# Nanobody substitutions against Group-specific protein

The target was Group-specific protein from the Terrabacteria group, possibly a single domain of it.

Target sequence: MVEVCILDWKLTIDKEKTNALYMTHLQAGDPLAYQNFILANEKLDEELLHFSKSLGLNLQQPTLLNAFPVDGQQIMYSGYYTVCGEIVEGEMDAWDVIIGEHCFSLVEEESILALTEPHFHIGFEVVLQWLLPQSLELMKK

Starting nanobody, numbered sequentially rather than by an antibody scheme: QLQLVESGGGLVQAGGSMRLSCAASRNIRSTPVGWHRQAPGKQRELVAKILGDSTDYADSVKGRFTISRDNTKNTVYLQMNSLKVEDTAVYYCAAERFLLNKTYWGQGTQVTVSS

A model of the two together, with the target as the first chain:
């Protein structure tokens, strides 16, 4: 267990157990939306990379991924990542951790994972480019 | 909790202009934000929405209204030009947090267009 501080967050995390969640390649949500999510997040800036490493996350493998077409060129993603550990301090639903184009928040969501160990969720919202050749109008969500 | 406060409403003559502001207590840069209005005796209707760099408008206001955002101030604006008496309504700002399945509403600001 390691203490991690991000702005007003104080967390205790198990990086090894968190990393182990991301060893299983589970694809959540619409397959086409997920393919675009991976492609659009191929180039992480240094701050996002540092954020993900400090928490043991793989930002390309959210636990939950929802996708909402914005227009013909952009898509909005929302969802959460799961972290093994505990929240010591931090405001829930604040949405004030901004890193590049990503917004993050501590959230109270019911886990879709069957975890017996202490864990919490980090919600995210981001608008990304639609980079696939298929039309966004093929998306049914 | 996210709070939204509208301002900038008031009385204006037809053909005039007015700018509404929606100040958010939290970051809304990736959050869908819309302006709605409710005229007396009518249902609330979406007027304009913004998400990312994408904007959309009701047909009744296209070319006259412009929605915009200043992320450094967590504020969304509605610039209303060529106002008509039919634009008279209470204007509401709304933001949606899809992960939480929740819509946050402001208290509204009155816009009155006199002929």
């Amino acid at each position: 267990m390691v203490e991690v501080c991000i702005l007003d967050w104080k967390l205790t995390i198990d990086k090894e157990k968190t990393n182990a969640l991301y060893m299983t390649h589970l694809q959540a949500g619409d397959p086409l939306a997920y393919q675009n999510f991976i492609l659009a997040n191929e180039k992480l800036d240094e701050e996002l990379l540092h954020f993900s490493k400090s928490l043991g996350l793989n930002l390309q493998q959210p636990t939950l991924l929802n996708a909402f077409p914005v227009d013909g060129q952009q898509i909005m993603y929302s969802g959460y990542y799961t972290v093994c550990g505990e929240i010591v301090e931090g405001e829930m639903d604040a949405w004030d951790v901004i890193i590049g184009e990503h917004c993050f928040s501590l959230v109270e969501e019911e886990s879709i994972l069957a975890l017996t160990e202490p864990h919490f969720h980090i919600g995210f919202e981001v608008v990304l480019q639609w980079l696939l050749p298929q039309s966004l109008e093929l998306m049914k969500k | 909790q996210l709070q939204l406060v509208e301002s900038g409403g008031g009385l204006v003559q037809a053909g005039g202009s007015m700018r509404l502001s929606c100040a958010a207590s939290r970051n809304i840069r990736s959050t869908p934000v819309g302006w709605h209005r409710q005229a007396p005796g009518k249902q609330r209707e979406l007027v304009a929405k913004i998400l990312g760099d994408s904007t959309d408008y009701a047909d009744s206001v296209k070319g006259r209204f412009t929605i915009s955002r200043d992320n450094t101030k967590n504020t969304v604006y509605l610039q209303m030009n060529s106002l008509k008496v039919e634009d008279t309504a209470v204007y509401y700002c709304a933001a949606e947090r899809f992960l939480l399945n929740k819509t946050y509403w402001g208290q509204g600001t009155q816009v009155t267009v006199s002929s």

The structures and binding effects described here, however plausible, were computed and not measured.

## CDR1 position 29 and CDR3 position 99

With R29→K on the binder, predicted affinity roughly matched that of the starting design, which remained the reference. R29 had rested against target I98 and C103. Lysine kept C103 and traded I98 for a salt bridge with target E101 and a hydrogen bond to the target G100 backbone. The polar gains may have offset the lost packing.

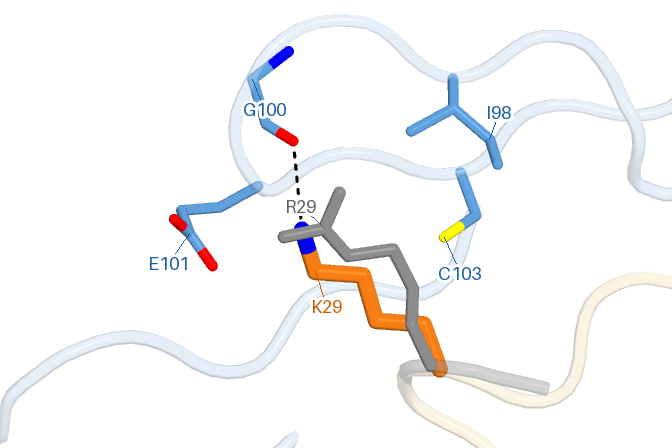
R29→K beside target I98, G100, E101 and C103, with the old side chain gray, the new one orange and target residues blue. These views use one predicted model apiece and draw its polar contacts as dashes; the description keeps to bonds found in a majority of the models.

R29→K + L99→F was predicted to come out behind the reference and was dropped. K29 held only the salt bridge with target E101. In CDR3, F99 kept leucine's contacts with target G79, W95 and V107 but lost E109. Since lysine alone had been neutral, the larger ring seemed to fit poorly in this particular background.

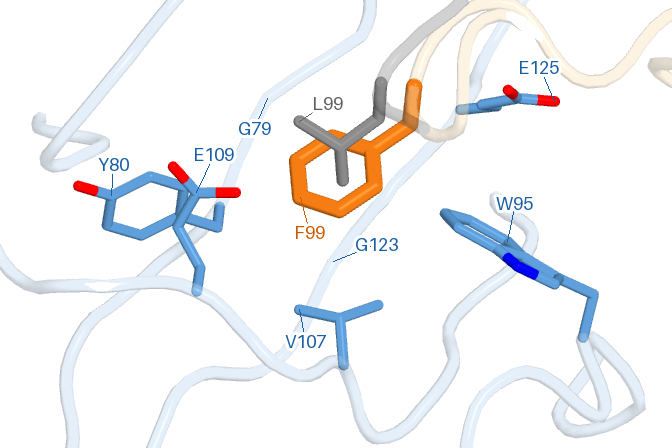
L99→F among target G79, W95, V107 and E109.

## CDR3 flanks and CDR2 position 51

Upon R97→H + N101→G, the modelled complex formed far less readily than with the reference. Binder R97 had lain against target W95 and made a salt bridge with E125, while binder N101 had no lasting contact. The variant could not be placed reliably on the target. Histidine, shorter and mostly uncharged, probably replaced arginine poorly, though glycine may also have loosened the loop.

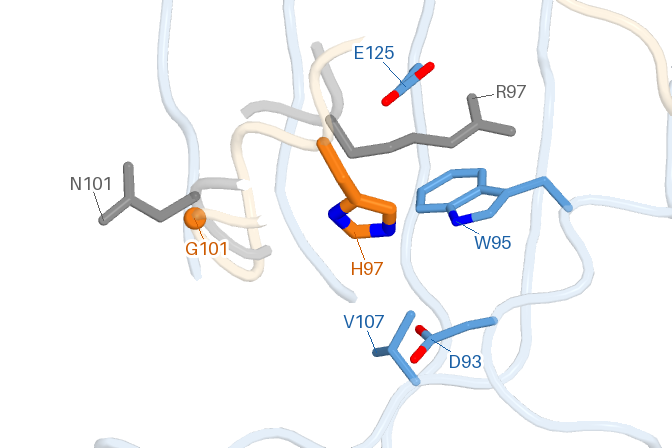
R97→H + N101→G near target D93, W95, V107 and E125.

Compared with the reference, the binder carrying L51→Y + Y104→K showed a large loss of predicted affinity. L51 had occupied a hydrophobic patch formed by target V70, M76 and V127, and Y104 had hydrogen-bonded to target D93. No dependable binding geometry emerged. Crowding of the patch by tyrosine and loss of the D93 bond were both possible causes.

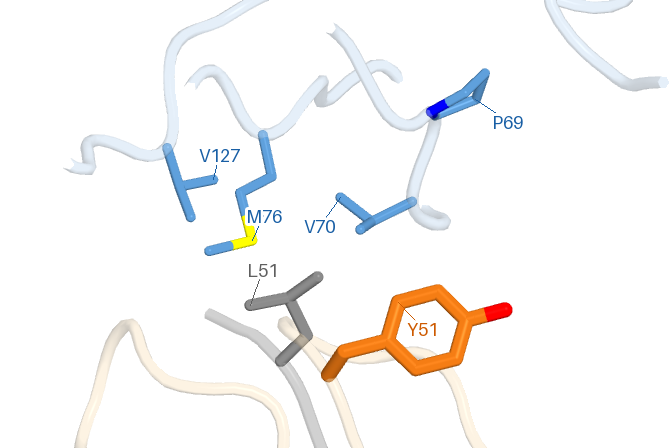
L51→Y beside target P69, V70, M76 and V127.

## CDR1 and CDR3 along the target's strands

For P32→L + L99→F, predicted affinity improved, and this variant became the reference. Neither proline nor leucine at binder position 32 touched the target steadily. F99 kept target G79, W95 and V107, exchanged E109 for Y80, and added backbone hydrogen bonds to S78 and E125.

CDR1 contacts also shifted. Binder R26 left target A94 and gained a salt bridge with D96. Binder S30 gained contact with target C103 and a hydrogen bond to E125, while binder T31 lost its own bond to that glutamate. Replacing the rigid proline may have let the loops settle in a way that accommodated phenylalanine, but P32→L was not tried alone.

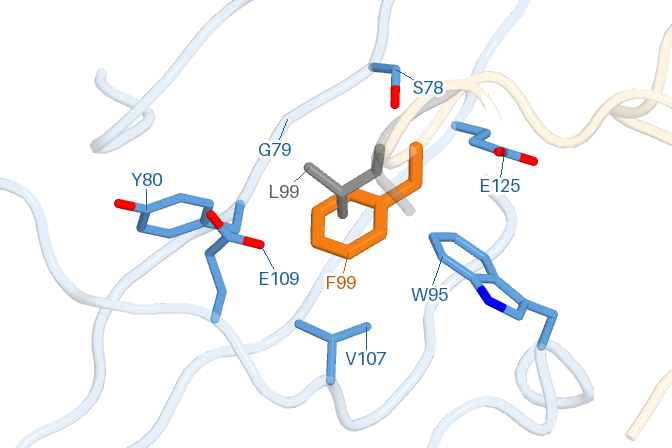
L99→F with target S78, G79, Y80, W95, V107 and E125.

With R29→K + N101→D on the binder, computed affinity increased over the reference, and both substitutions were carried forward. R29 had touched target I98 and C103 and bonded to the G100 backbone. K29 instead lay against target C103 and E101, pairing its charge with the glutamate. Binder position 101 had no steady contact before or after. Given lysine's earlier neutral result, the gain could have reflected the changed background or an indirect effect of aspartate.

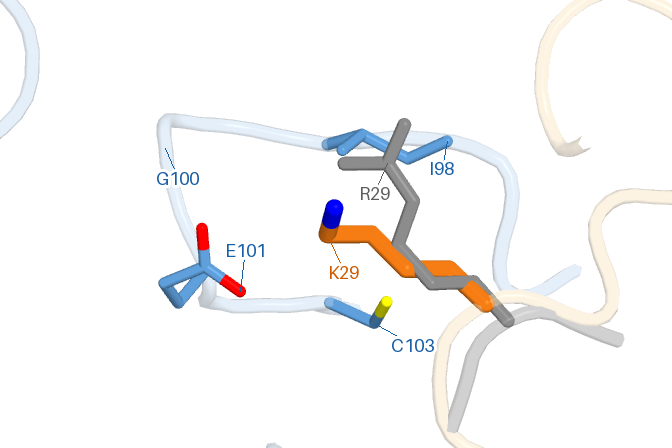
R29→K near target I98, G100, E101 and C103.

## The CDR3 core and the neighbouring loops

R97→K + F98→Y was expected to fall far behind the reference. Binder R97 had engaged target W95 and E125, while binder F98 had covered target F68 and M76 and bonded through its backbone to E125. The variant's placement was uncertain. Both substitutions were chemically conservative, but lysine lacks arginine's flat, hydrogen-bonding head, and tyrosine may have brought a hydroxyl into a nonpolar site.

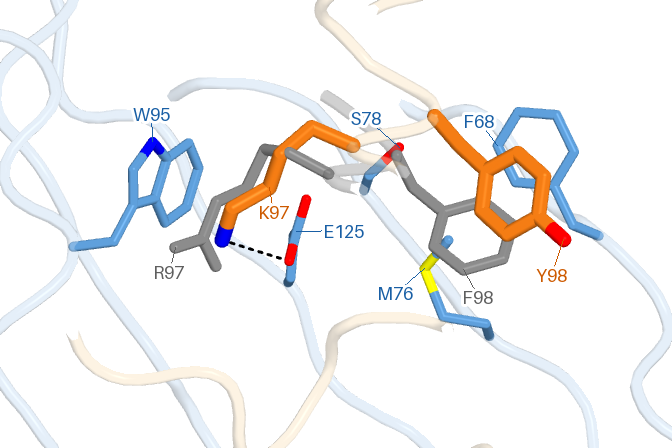
R97→K + F98→Y with target F68, M76, W95 and E125.

Upon F98→L + F99→H, the complex was predicted to form far less readily, and no trustworthy arrangement was found. In the reference, F98 had met target F68 and M76, and F99 had spanned target G79, Y80, W95, V107, E109 and E125. A smaller leucine and a more polar histidine probably covered these surfaces less well.

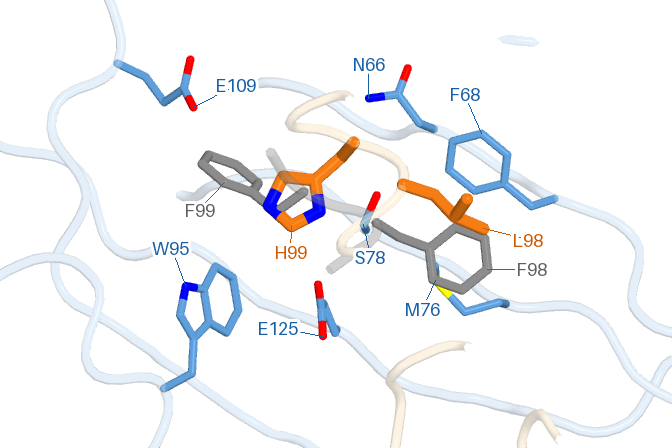
F98→L + F99→H near target F68, M76, W95, E109 and E125.

Relative to the reference, the binder carrying R26→T + L51→F showed a steep drop in computed affinity. R26 had formed salt bridges with target E91 and D96, which neutral threonine cannot make, and L51 had sat on target V70, M76 and V127. The new contacts could not be read with confidence. An aromatic ring at binder position 51 had again accompanied a loss, though again with a second substitution.

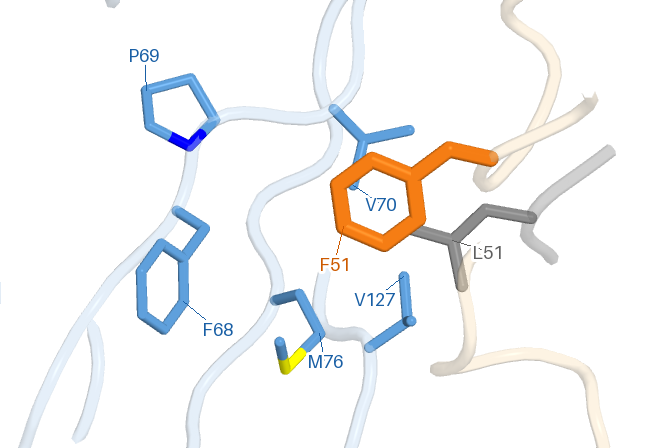
L51→F beside target F68, V70, M76 and V127.

For K29→R + R97→S, predicted affinity diminished sharply versus the reference. K29 had been paired with target E101, and R97 with target E125. The variant had no well-defined position on the target. Arginine at binder position 29 had been tolerated earlier, so suspicion fell mainly on serine, which is uncharged and was probably too short to reach target W95.

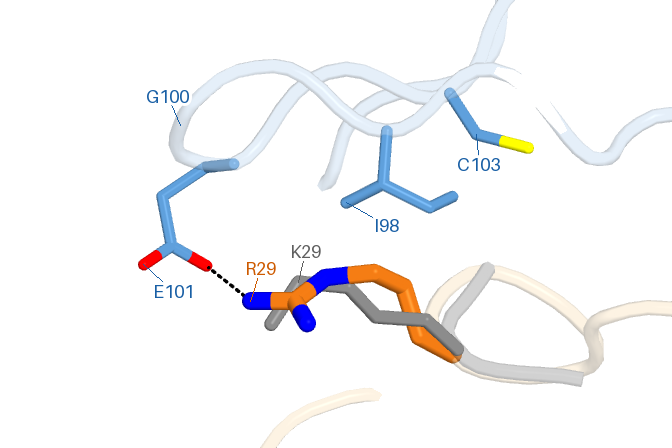
K29→R beside target I98, G100, E101 and C103.

With R97→K + F98→G on the binder, modelled affinity decreased greatly, and the reference stood. No reliable complex was obtained. Glycine removed the ring that had covered target F68 and M76 and probably made CDR3 more flexible, while lysine again replaced the arginine at target W95 and E125. Their effects could not be separated.

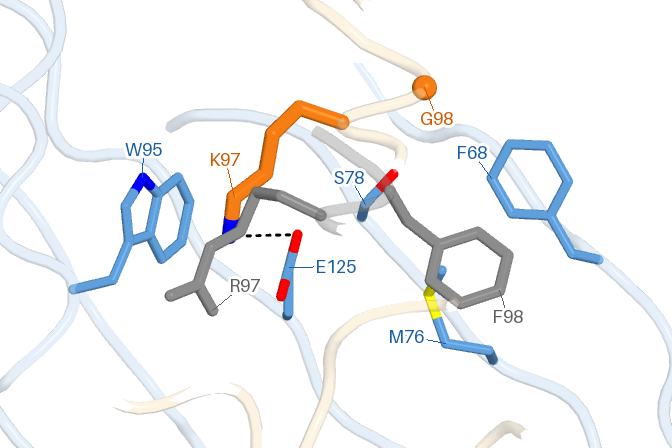
R97→K + F98→G with target F68, M76, W95 and E125.

## Around target Q74, I98 and D93

T31→S + D53→T was predicted to come out ahead and became the reference. In CDR2, D53 had only grazed target Q74, whereas T53 hydrogen-bonded to it. Binder position 31 had no persistent contact with either side chain. The new bond was a plausible contributor, although it was not isolated. The gain came even though binder R97 lost its packing and salt bridge with target E125.

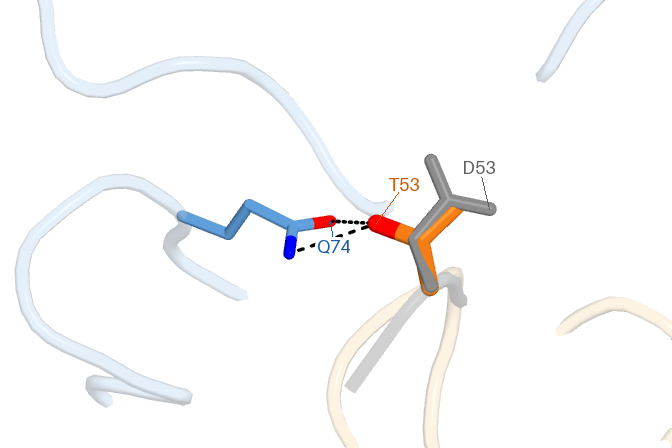
D53→T beside target Q74.

Upon N27→W, the modelled complex formed far less readily, and the substitution was discarded. N27 had hydrogen-bonded to the backbone of target W95 and touched I98. Tryptophan reached target I98 and C103 but lacked that bond. Binder K29 lost its packing with target E101 and C103, and binder S30 also left C103, although binder R97 regained its salt bridge with target E125. The bulky ring appeared to displace its CDR1 neighbours as well as remove a polar anchor.

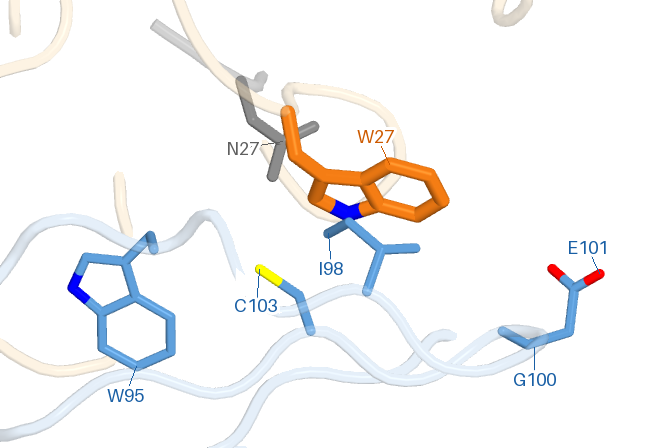
N27→W among target W95, I98, E101 and C103.

In comparison to the reference, the binder carrying L100→Y showed a gain in predicted affinity and replaced it. Leucine had scarcely reached target D93. Tyrosine lay against target D93 and W95 and hydrogen-bonded to both, suggesting that a ring with a polar tip suited this mixed surface. Nearby, binder R97 recovered its packing and salt bridge with target E125, and binder F99 added contact with target G123.

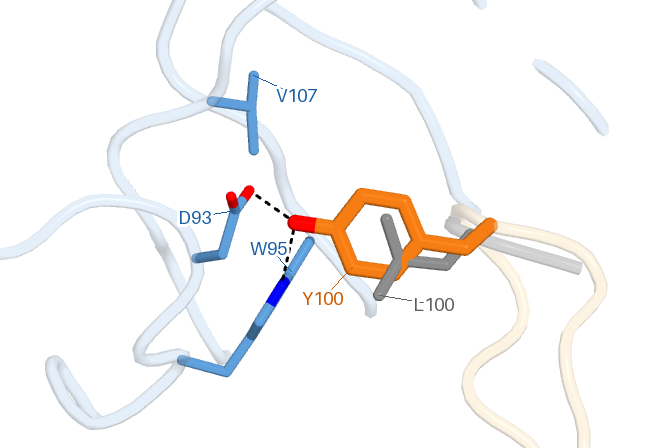
L100→Y with target D93, W95 and V107.

## Around target E125 and W95

S30→H + R97→D was expected to finish far behind the reference. S30 had touched target C103 and hydrogen-bonded to E125. Histidine bonded instead to the target E101 backbone and extended its packing to V126 and V127. D97 put a negative charge close to target E125, where arginine had made a salt bridge, and no longer touched W95. Binder R26 moved onto target W95, losing its salt bridges, and binder N27 lost its backbone bond to target D96. Charge repulsion was a likely contributor.

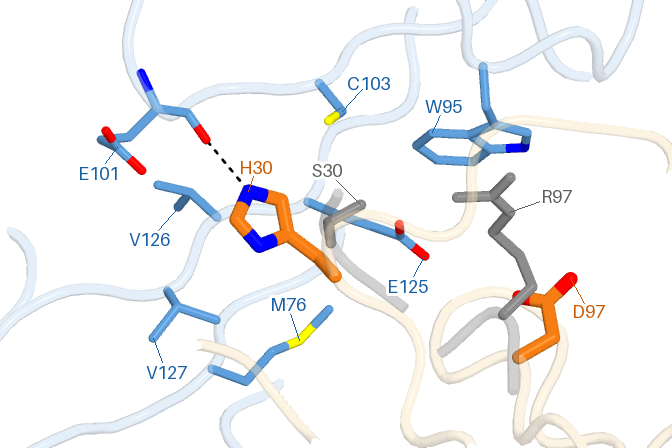
S30→H + R97→D near target W95, E101, C103, E125 and V127.

For K29→R + Y100→M, computed affinity diminished, and the reference was kept. K29 had touched target E101 and C103 and bonded to the G100 backbone, whereas arginine met only target I98. Methionine made no stable contact in place of tyrosine's hold on target D93 and W95. Either loss could have mattered.

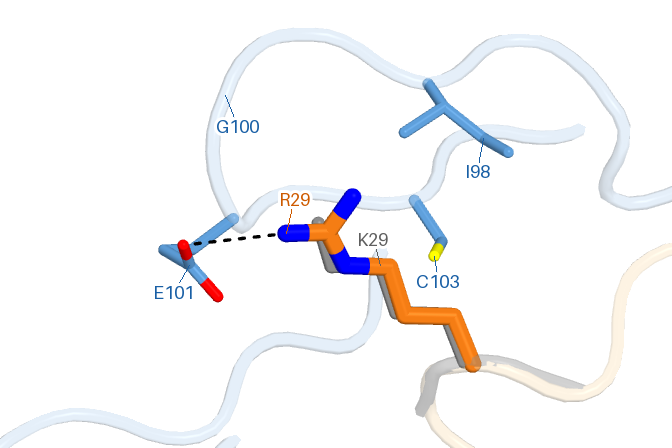
K29→R with target I98, G100, E101 and C103.

With S54→A + F99→V on the binder, predicted affinity fell far below that of the reference. Alanine gave up serine's hydrogen bond to target D71 and touched V70 instead. Valine retained target G79, Y80 and W95 but lost V107, E109, G123 and E125. Binder R26 and N27 lost their bonds to target D96, and N27 also left target I98. New contacts from binder S31 to target E125 and from binder Y100 to target V107 apparently did not compensate.

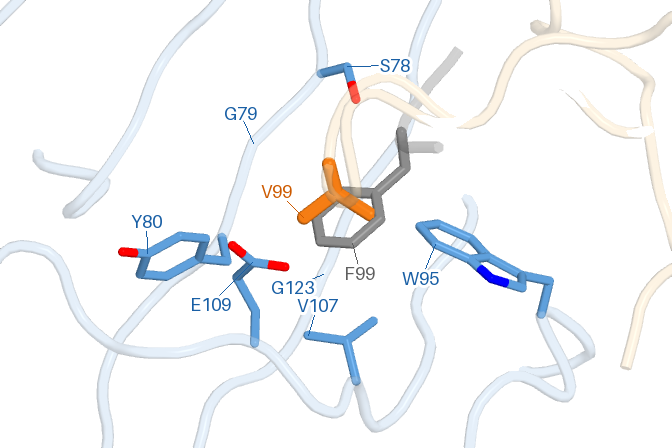
F99→V among target G79, Y80, W95, V107, E109 and G123.

## The whole interface

The best design carried R29→K + T31→S + P32→L + D53→T + L99→F + L100→Y + N101→D. It was predicted to bind far better than the starting nanobody, and its interface was modelled with confidence.

Final sequence: QLQLVESGGGLVQAGGSMRLSCAASRNIKSSLVGWHRQAPGKQRELVAKILGTSTDYADSVKGRFTISRDNTKNTVYLQMNSLKVEDTAVYYCAAERFFYDKTYWGQGTQVTVSS

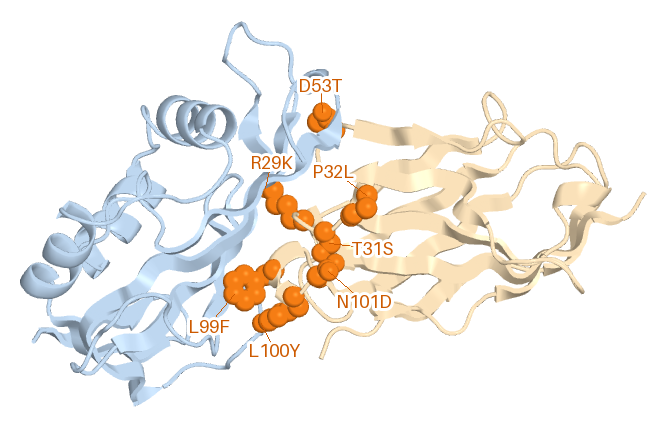
The final complex, with the target pale blue, the binder pale orange and side chains that differ from the start as orange spheres.

The predictions favored a CDR3 with an arginine followed by aromatic residues. Binder R97 met target W95 and E125, F98 covered target F68 and M76, F99 spread around target Y80, W95 and V107, and Y100 bonded to target D93 and W95. Every variant that replaced R97 fared far worse, although each carried a second substitution and the salt bridge alone did not track the outcomes. F99 entered as part of a gain only when paired with P32→L, so positions without target contacts may also have mattered.

In CDR1, the predictions favored positive R26 near target E91 and D96, lysine at position 29 near target E101, and compact polar side chains at 27 and 30. In CDR2, they favored leucine at 51 against target V70 and V127, with small hydroxyl-bearing residues at 53 and 54 for target Q74 and D71. They argued against tryptophan at binder position 27 and, on the less direct evidence of paired substitutions, against aromatic bulk at 51, negative charge at 97, and smaller or more polar replacements for F98 and F99.